Designing a minibinder against a restriction endonuclease from Cytophagales

The site on this Cytophagales restriction endonuclease poses a problem of mixed chemistry. It is mostly helical, and lysines and an arginine lie among leucines, methionines and aromatic rings. A binder has to accommodate charged and oily groups side by side, with side chains that fit the available space. All structures and binding effects described here are predicted by computation, and none has been measured.

The target sequence is MTNKEAYKLISVLMDIQASAGTKLEHAKNQTLKNASAFIEAYNDKLEDLNIDYCSTDDKGNIIRTAQGHYLFTKDNQRALSKELKKFMDSDVIVPFEIVSTGDKKGLSEPLVEYLAQAGFVRERLRVV

The starting binder, a 64-residue minibinder, is QEISDDFFEAAGELYSDDEFYALIDSFDIPDEDYQEIFEELRERYGAFEVFDRFPGFFFIYFRR

Structure prediction before any mutation:
Amino acid sequence: MTNKEAYKLISVLMDIQASAGTKLEHAKNQTLKNASAFIEAYNDKLEDLNIDYCSTDDKGNIIRTAQGHYLFTKDNQRALSKELKKFMDSDVIVPFEIVSTGDKKGLSEPLVEYLAQAGFVRERLRVV
Amino acid sequence: QEISDDFFEAAGELYSDDEFYALIDSFDIPDEDYQEIFEELRERYGAFEVFDRFPGFFFIYFRR
């Protein structure tokens, strides 16, 4: 599993609106709990990369937009994008256990297909 | 100045940050427009599609 795949799974799971008390909710919450160390390390790495490439003023203070975002020169934004891609394609920084479920209620077919490929949804096994 | 629909249609055929920044150069897109470009790509193609294709660009401009 790569960092890109792990982030996508976690982001998709966070967006699932699972009814309280369902197996889907339990599997989602347990997987997200198991991923807490990954989430922390992943966000720390992204912040470090942003700080490595962002613009600073003459005193070394980080320059931010009115919206609070980092400012980047064109060349530094492109270098940062290359480093982000390398990180995203690398093996997951902190592995975590995916707690799977057979509960697909309320999920669209494309979403179920993705979640099955990611190992979160158990597909029905063939019977005789 | 409005960013061309031709830019966004061409971007829909790309699958890497490198290709994307080459397209930006070919359209002479100024740096101040990059946040607007991200929001339009997100609207046209969806956040996960932008992430899958242009992960570097995505993480610079995406907010959660």

In the starting model, binder helix 2 faces target K74, Q77, R78 and S81, and helix 3 also reaches Q77. Helix 4 lies along target K4, K8 and V12, while helix 5 spans from target Y7 to L80 and L84. Every edit is to the binder. Each variant is made from, and compared with, the reference, meaning the best design up to that point, beginning with the starting binder.

What does Y15T+A22D+D31M do? Binder Y15, in a loop, and A22, in helix 2, have no lasting target contact, while D31 in helix 3 grazes target K74. The variant is predicted to be advantageous and becomes the reference. D22 forms a salt bridge with target R78, M31 rests against target T73 and K74, and T15 makes no lasting contact. The new charge pair and methionine's fit along the lysine's hydrocarbon stem may both help, but their shares cannot be separated.

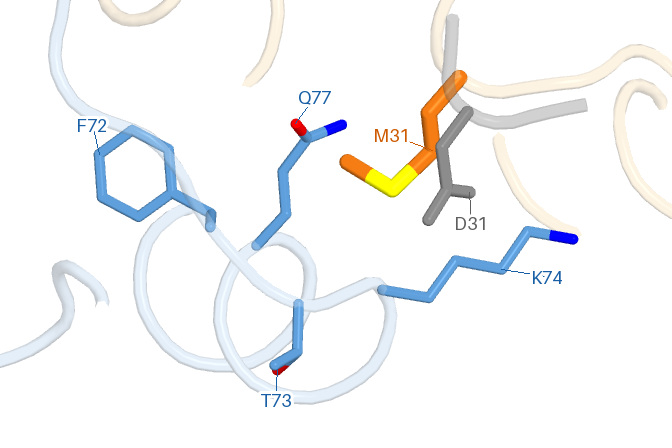
D31M is shown near target F72, T73, K74 and Q77, with the old side chain gray, the new one orange and target residues blue. These views use one predicted model apiece and draw its polar contacts as dashes; some don't hold up in repeat predictions, and the text doesn't count them.

How does D22A+G56L+Y61F fare? Binder D22 pairs with target R78. In helix 5, G56 skims target S81 and L84, and Y61 lies against and hydrogen-bonds to target Q77. The combination is predicted to be severely damaging, and no reliable binding geometry emerges. It removes a charge and a hydroxyl while adding bulk, and any of these could be responsible.

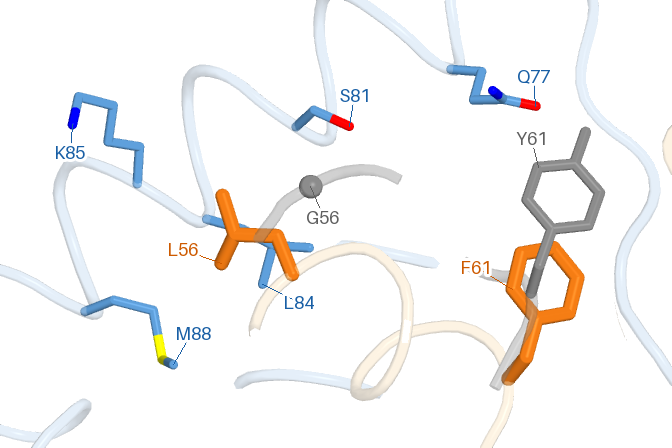
G56L and Y61F are shown with target Q77, S81, L84, K85 and M88.

What happens with G56E alone, where the binder's glycine lightly brushes target S81 and L84? This edit is predicted to be highly damaging, leaving the binder's placement uncertain. Glycine has no side chain, so its sparse contact may reflect a close approach of the helix with little room for anything larger.

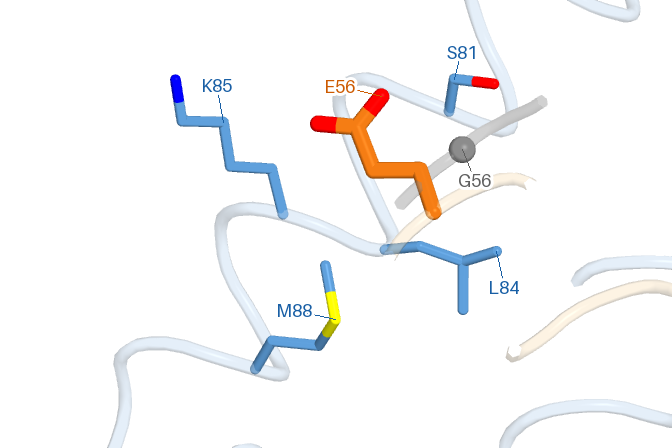
G56E is shown with target S81, L84, K85 and M88.

What follows from D17N+F51H+F57S? Binder D17 in helix 2 touches target S81, F51 in helix 4 lies against target K4 and Y7, and F57 in helix 5 grazes target Q77 and S81. The set is predicted to be very damaging, with no dependable model of the complex. Making both phenylalanines polar could weaken the interface or the binder's own core, though the lost charge may also matter.

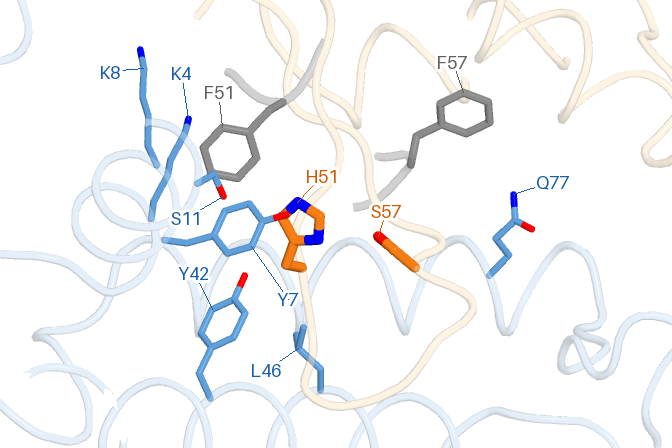
F51H and F57S, overlaid on the reference pose, are shown with target K4, Y7, K8, S11, Y42, L46 and Q77.

How does Y21F+D25L+F51Y compare? Binder Y21 in helix 2 nestles among target Q77, R78 and S81, hydrogen-bonding to Q77 and S81. D25 forms salt bridges with target K74 and R78, and F51 meets target K4 and Y7. The prediction is that the variant is severely damaging, and its position on the target is unresolved. Helix 2 gives up a hydroxyl and a carboxylate facing polar partners, a plausible cost that cannot be disentangled from F51Y.

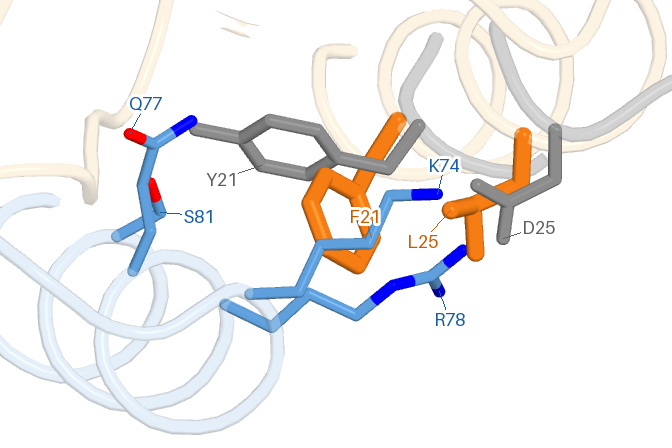
Y21F and D25L, overlaid on the reference pose, are shown with target K74, Q77, R78 and S81.

What is the effect of D18N+F48I+D52E? Binder D18 only brushes target R78 and K82. In helix 4, F48 covers target K8, S11 and V12, while D52 has a backbone hydrogen bond to target K4 and salt bridges to K4 and K8. Though chemically conservative, the edits are predicted to be highly damaging, and no trustworthy arrangement is found. Ring shape, carboxylate reach or the lost charge might each matter.

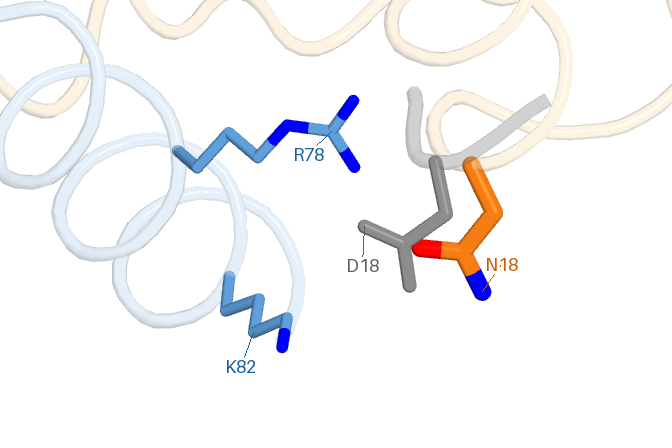
D18N, overlaid on the reference pose, is shown with target R78 and K82.

Where does F48E+G56L+F59A lead? Binder F48 lies over target K8, S11 and V12, G56 skims target S81 and L84, and F59 in helix 5 sits among target Y7, Y42, L84 and M88. This variant is predicted to be very damaging, with no credible docking. Removing both rings probably sacrifices much hydrophobic contact, although the added leucine could contribute too.

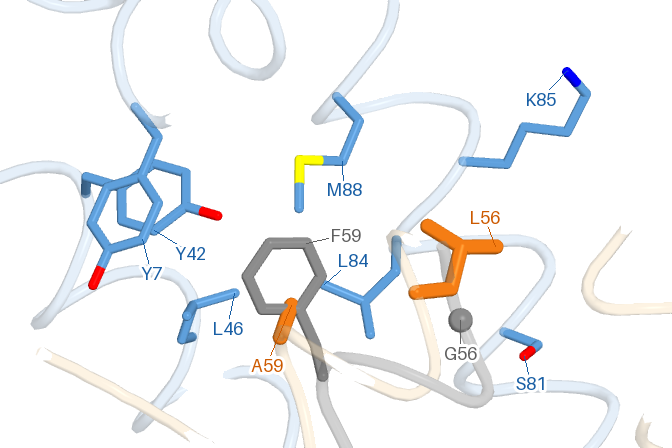
F59A and G56L are shown with target Y7, Y42, L46, S81, L84, K85 and M88.

What does G56L do by itself, beside target S81 and L84? It is predicted to be damaging. The leucine reaches target L80, S81 and L84, but the binder shifts. Binder M31, P55 and F58 gain contact with target L71, L84 and Y7, respectively. Meanwhile binder D17 leaves target S81, and Y21 loses its hydrogen bond to Q77 and its contact with R78. The added bulk seems to win local contact by displacing helix 2.

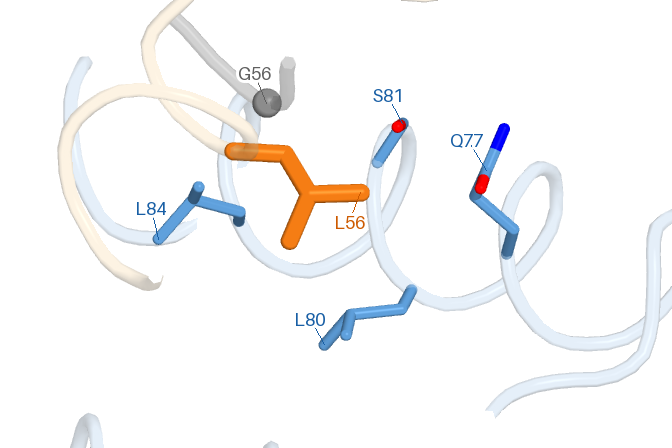
G56L is shown with target Q77, L80, S81 and L84.

What about F59L, which replaces the binder ring lying among target Y7, Y42, L84 and M88? The edit is predicted to be strongly advantageous, and the reference now carries it. L59 touches target L46, L84 and M88, giving up Y7 and Y42, and binder I60 loses target F72. A smaller, branched hydrocarbon may suit this oily patch better than a flat ring, though the contacts alone do not explain so large a gain.

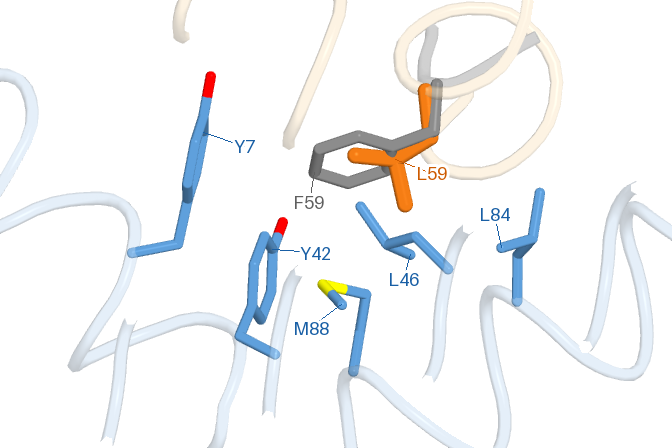
F59L is shown with target Y7, Y42, L46, L84 and M88.

How does E2N+E36H+G56E perform? Binder E2, in a loop, and E36, in helix 3, have no stable target contact, and G56 grazes target S81 and L84. Together the edits are predicted to be severely damaging. N2 and H36 make no lasting contact either, while E56 presses against target S81 and K85. Binder M31 gains target F72, but D17 loses S81, D22 its salt bridge to R78, and F48 its contact with K8. Crowding at position 56 is the likeliest cause, given the earlier single edits.

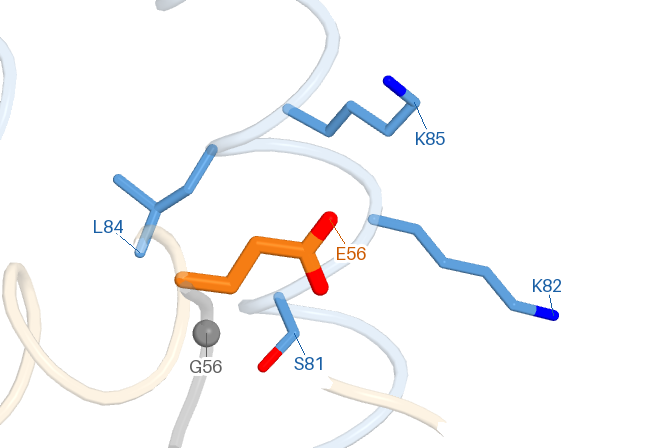
G56E is shown with target S81, K82, L84 and K85.

What comes of D17E+Y21F+D52R? Binder D17 touches target S81, Y21 lies against target Q77, R78 and S81 with a hydrogen bond to S81, and D52 holds target K4 by a backbone hydrogen bond and a salt bridge. The result is predicted to be highly damaging, and the complex cannot be modelled with confidence. Arginine could repel the lysine, and phenylalanine lacks tyrosine's hydroxyl, but neither effect is isolated.

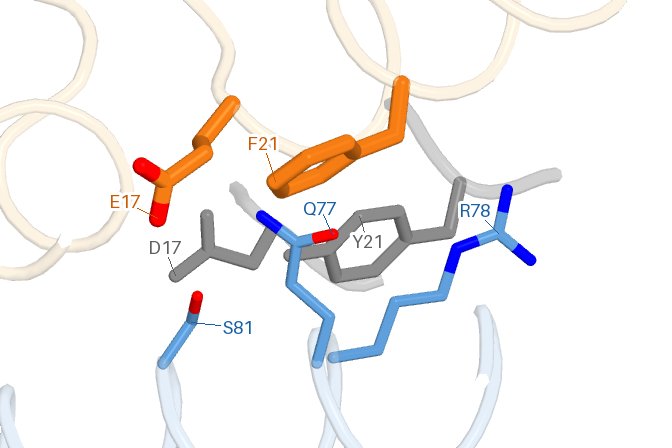
Y21F and D17E are shown with target Q77, R78 and S81.

How does G56E alone behave with L59 present, the glycine still skimming target S81 and L84? It is predicted to be very damaging, with no reliable placement. The smaller residue at binder position 59 apparently does not make room for a glutamate.

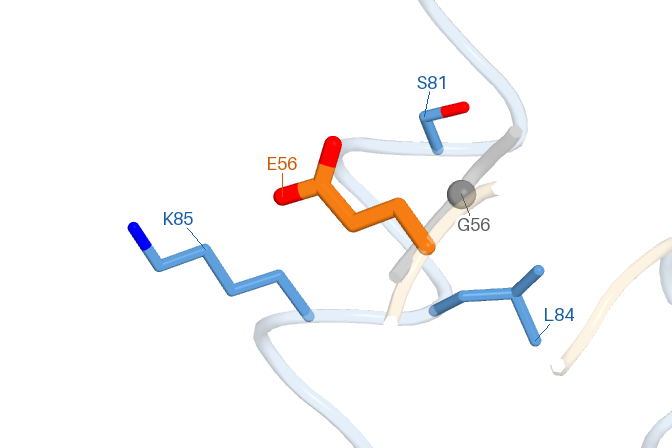
G56E is shown with target S81, L84 and K85.

What does D17E+Y21V+D52E bring? Binder D17 meets target S81, Y21 spans target Q77, R78 and S81 and hydrogen-bonds to the serine, and D52 pairs with target K4. The variant is predicted to be severely damaging, and its binding geometry stays unsettled. Charge is conserved, so the cause may be valine's short reach and missing hydroxyl, the longer acids, or both.

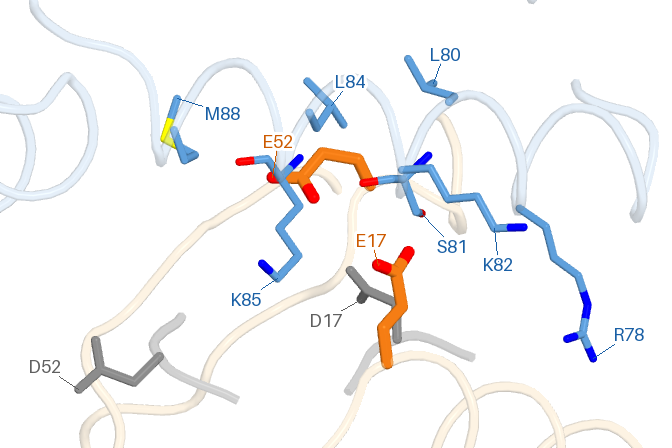
D52E and D17E, overlaid on the reference pose, are shown with target R78, L80, S81, K82, L84, K85 and M88.

What is the consequence of D17L+Q35H+R64Q? Binder D17 touches target S81, Q35 in helix 3 has no lasting contact, and the terminal R64 forms a salt bridge with target D15. These edits are predicted to be highly damaging, yielding no convincing complex. Losing the charge pair or putting leucine beside the serine could be costly, but the blame cannot be assigned.

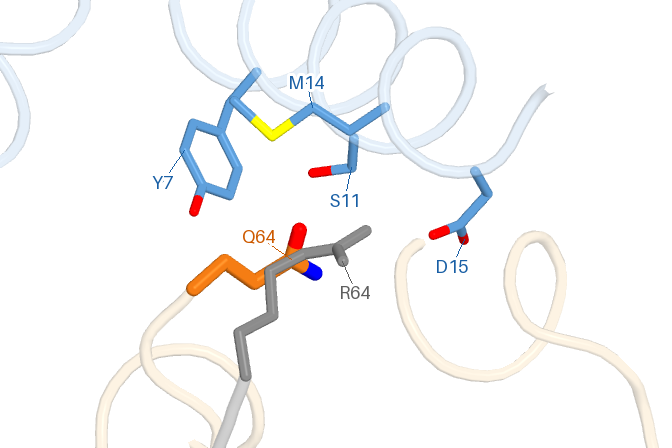
R64Q is shown with target Y7, S11, M14 and D15.

How does E2N+Y34M+E36H turn out? Binder Y34 in helix 3 rests against target Q77, while E2 and E36 have no persistent contact. This combination is predicted to be advantageous, and all three edits pass into the reference. M34 keeps the Q77 contact, and N2 and H36 remain without partners. Binder I29 gains a backbone hydrogen bond to target K74, M31 and I60 gain target F72, and P55 loses target K85. Flexible methionine may let this region settle closer, although the other two edits could act indirectly.

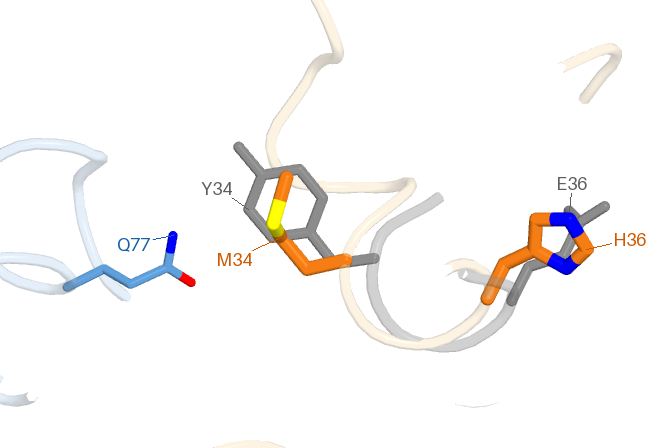
Y34M and E36H are shown with target Q77.

What happens with F51V, where the binder's ring now touches target K4, Y7 and M88? The edit is predicted to be very damaging, and the binder has no well-defined position. Valine is hydrophobic but probably too short to span these partners, and its branching is less favorable in a helix.

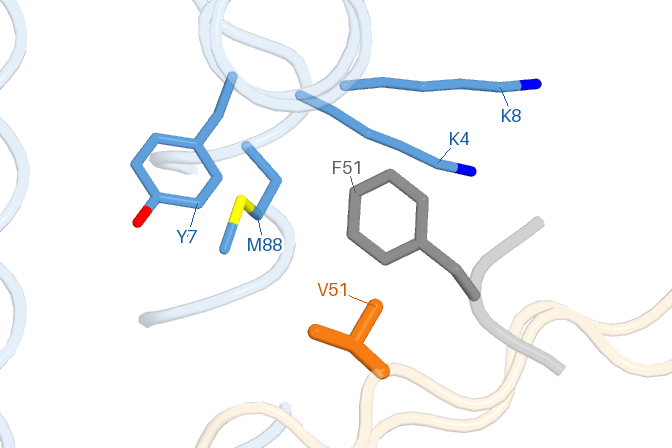
F51V is shown with target K4, Y7, K8 and M88.

What does G56E do in this reference, where the glycine again brushes target S81 and L84? It is predicted to be damaging, though less severely than before. E56 contacts target S81, L84 and K85, while binder Q35 gains target H69 and F51 gains K8. However, binder D17 loses target S81, D18 its salt bridge to R78, and I29 its hydrogen bond to K74. As with leucine, a side chain here seems to disturb neighboring contacts.

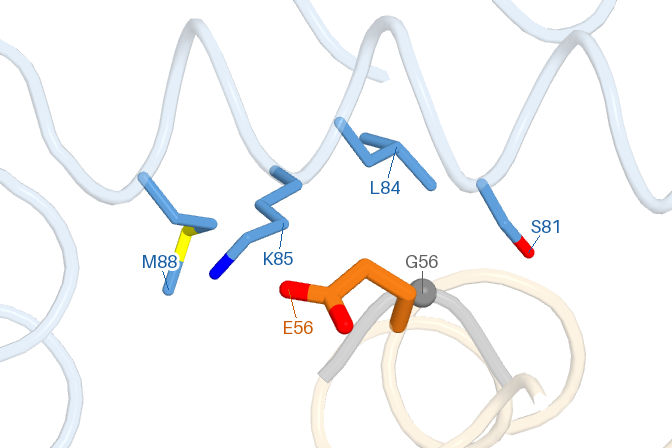
G56E is shown with target S81, L84, K85 and M88.

How does Q35L+G56E+F62N fare? Binder Q35 has no stable contact, G56 skims target S81 and L84, and F62, in a loop, grazes target Y7. The variant is predicted to be severely damaging. L35 and N62 have no lasting partners, while E56 touches and hydrogen-bonds to target S81. Binder D17 trades S81 for a salt bridge with target K85, and Y21 loses S81 but hydrogen-bonds to Q77. The glutamate appears to take the serine from helix 2, and the other edits may add to the cost.

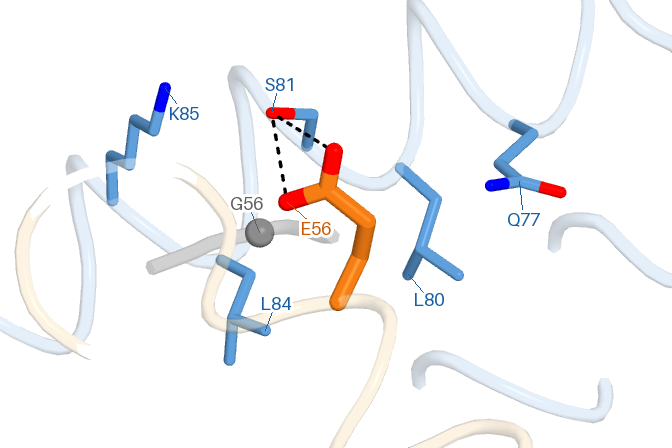
G56E is shown with target Q77, L80, S81, L84 and K85.

What results from M31D+F48E+G56L? Binder M31 lies against target F72, T73, K74 and Q77, F48 covers target K8 and V12, and G56 grazes target S81 and L84. The set is predicted to be highly damaging. D31 keeps T73 and forms a salt bridge with K74, E48 has no lasting contact, and L56 meets target S81, L84 and K85. Binder I24 and Q35 gain target K74 and H69, respectively, but D17 loses S81, and D18 and D25 lose salt bridges to R78 and K74. The new charge pair seems unable to offset lost hydrophobic contact and crowding.

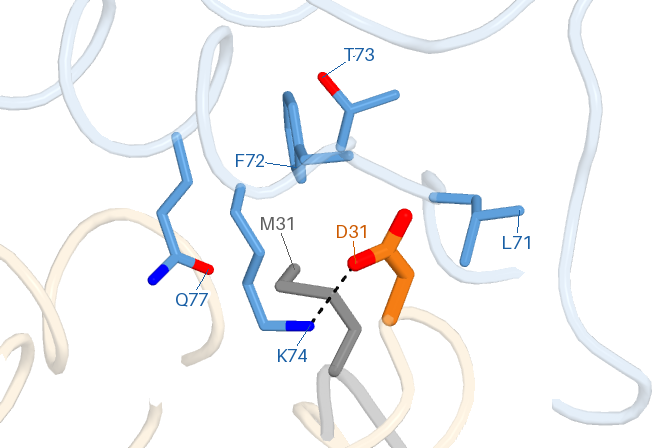
M31D is shown with target L71, F72, T73, K74 and Q77.

The best design overall carries E2N+Y15T+A22D+D31M+Y34M+E36H+F59L. It is predicted to be strongly advantageous relative to the start, and its interface is modelled with confidence.

Its sequence is QNISDDFFEAAGELTSDDEFYDLIDSFDIPMEDMQHIFEELRERYGAFEVFDRFPGFFLIYFRR

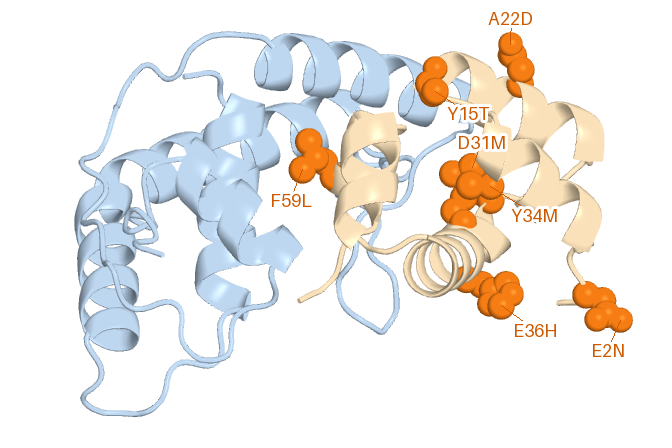
The final complex is shown with the target pale blue, the binder pale orange and side chains that differ from the start as orange spheres.

The predictions favor a binder that meets target K74 and R78 with acids, here D18, D22 and D25, and target K4 and K8 with D52. Binder Y21 and Y61 supply rings and hydrogen bonds at target S81 and Q77, with D17 beside S81 and R63 at target H69. Methionines at binder positions 31 and 34 suit the stretch from target F72 to Q77, while F48 covers target K8 and V12 and I60 reaches F72, L80 and L84. These preferences rest on modelled contacts and grouped edits, so each is tentative.

Single edits give firmer guidance. The predictions favor leucine over phenylalanine at binder position 59, against target L84 and M88, and phenylalanine over valine at position 51, against target K4, Y7 and M88. At position 56, beside target S81 and L84, they favor glycine over both leucine and glutamate. They argue against shrinking F51, against stripping polar groups from helix 2, and against adding bulk at position 56, where new contacts come at the expense of existing ones.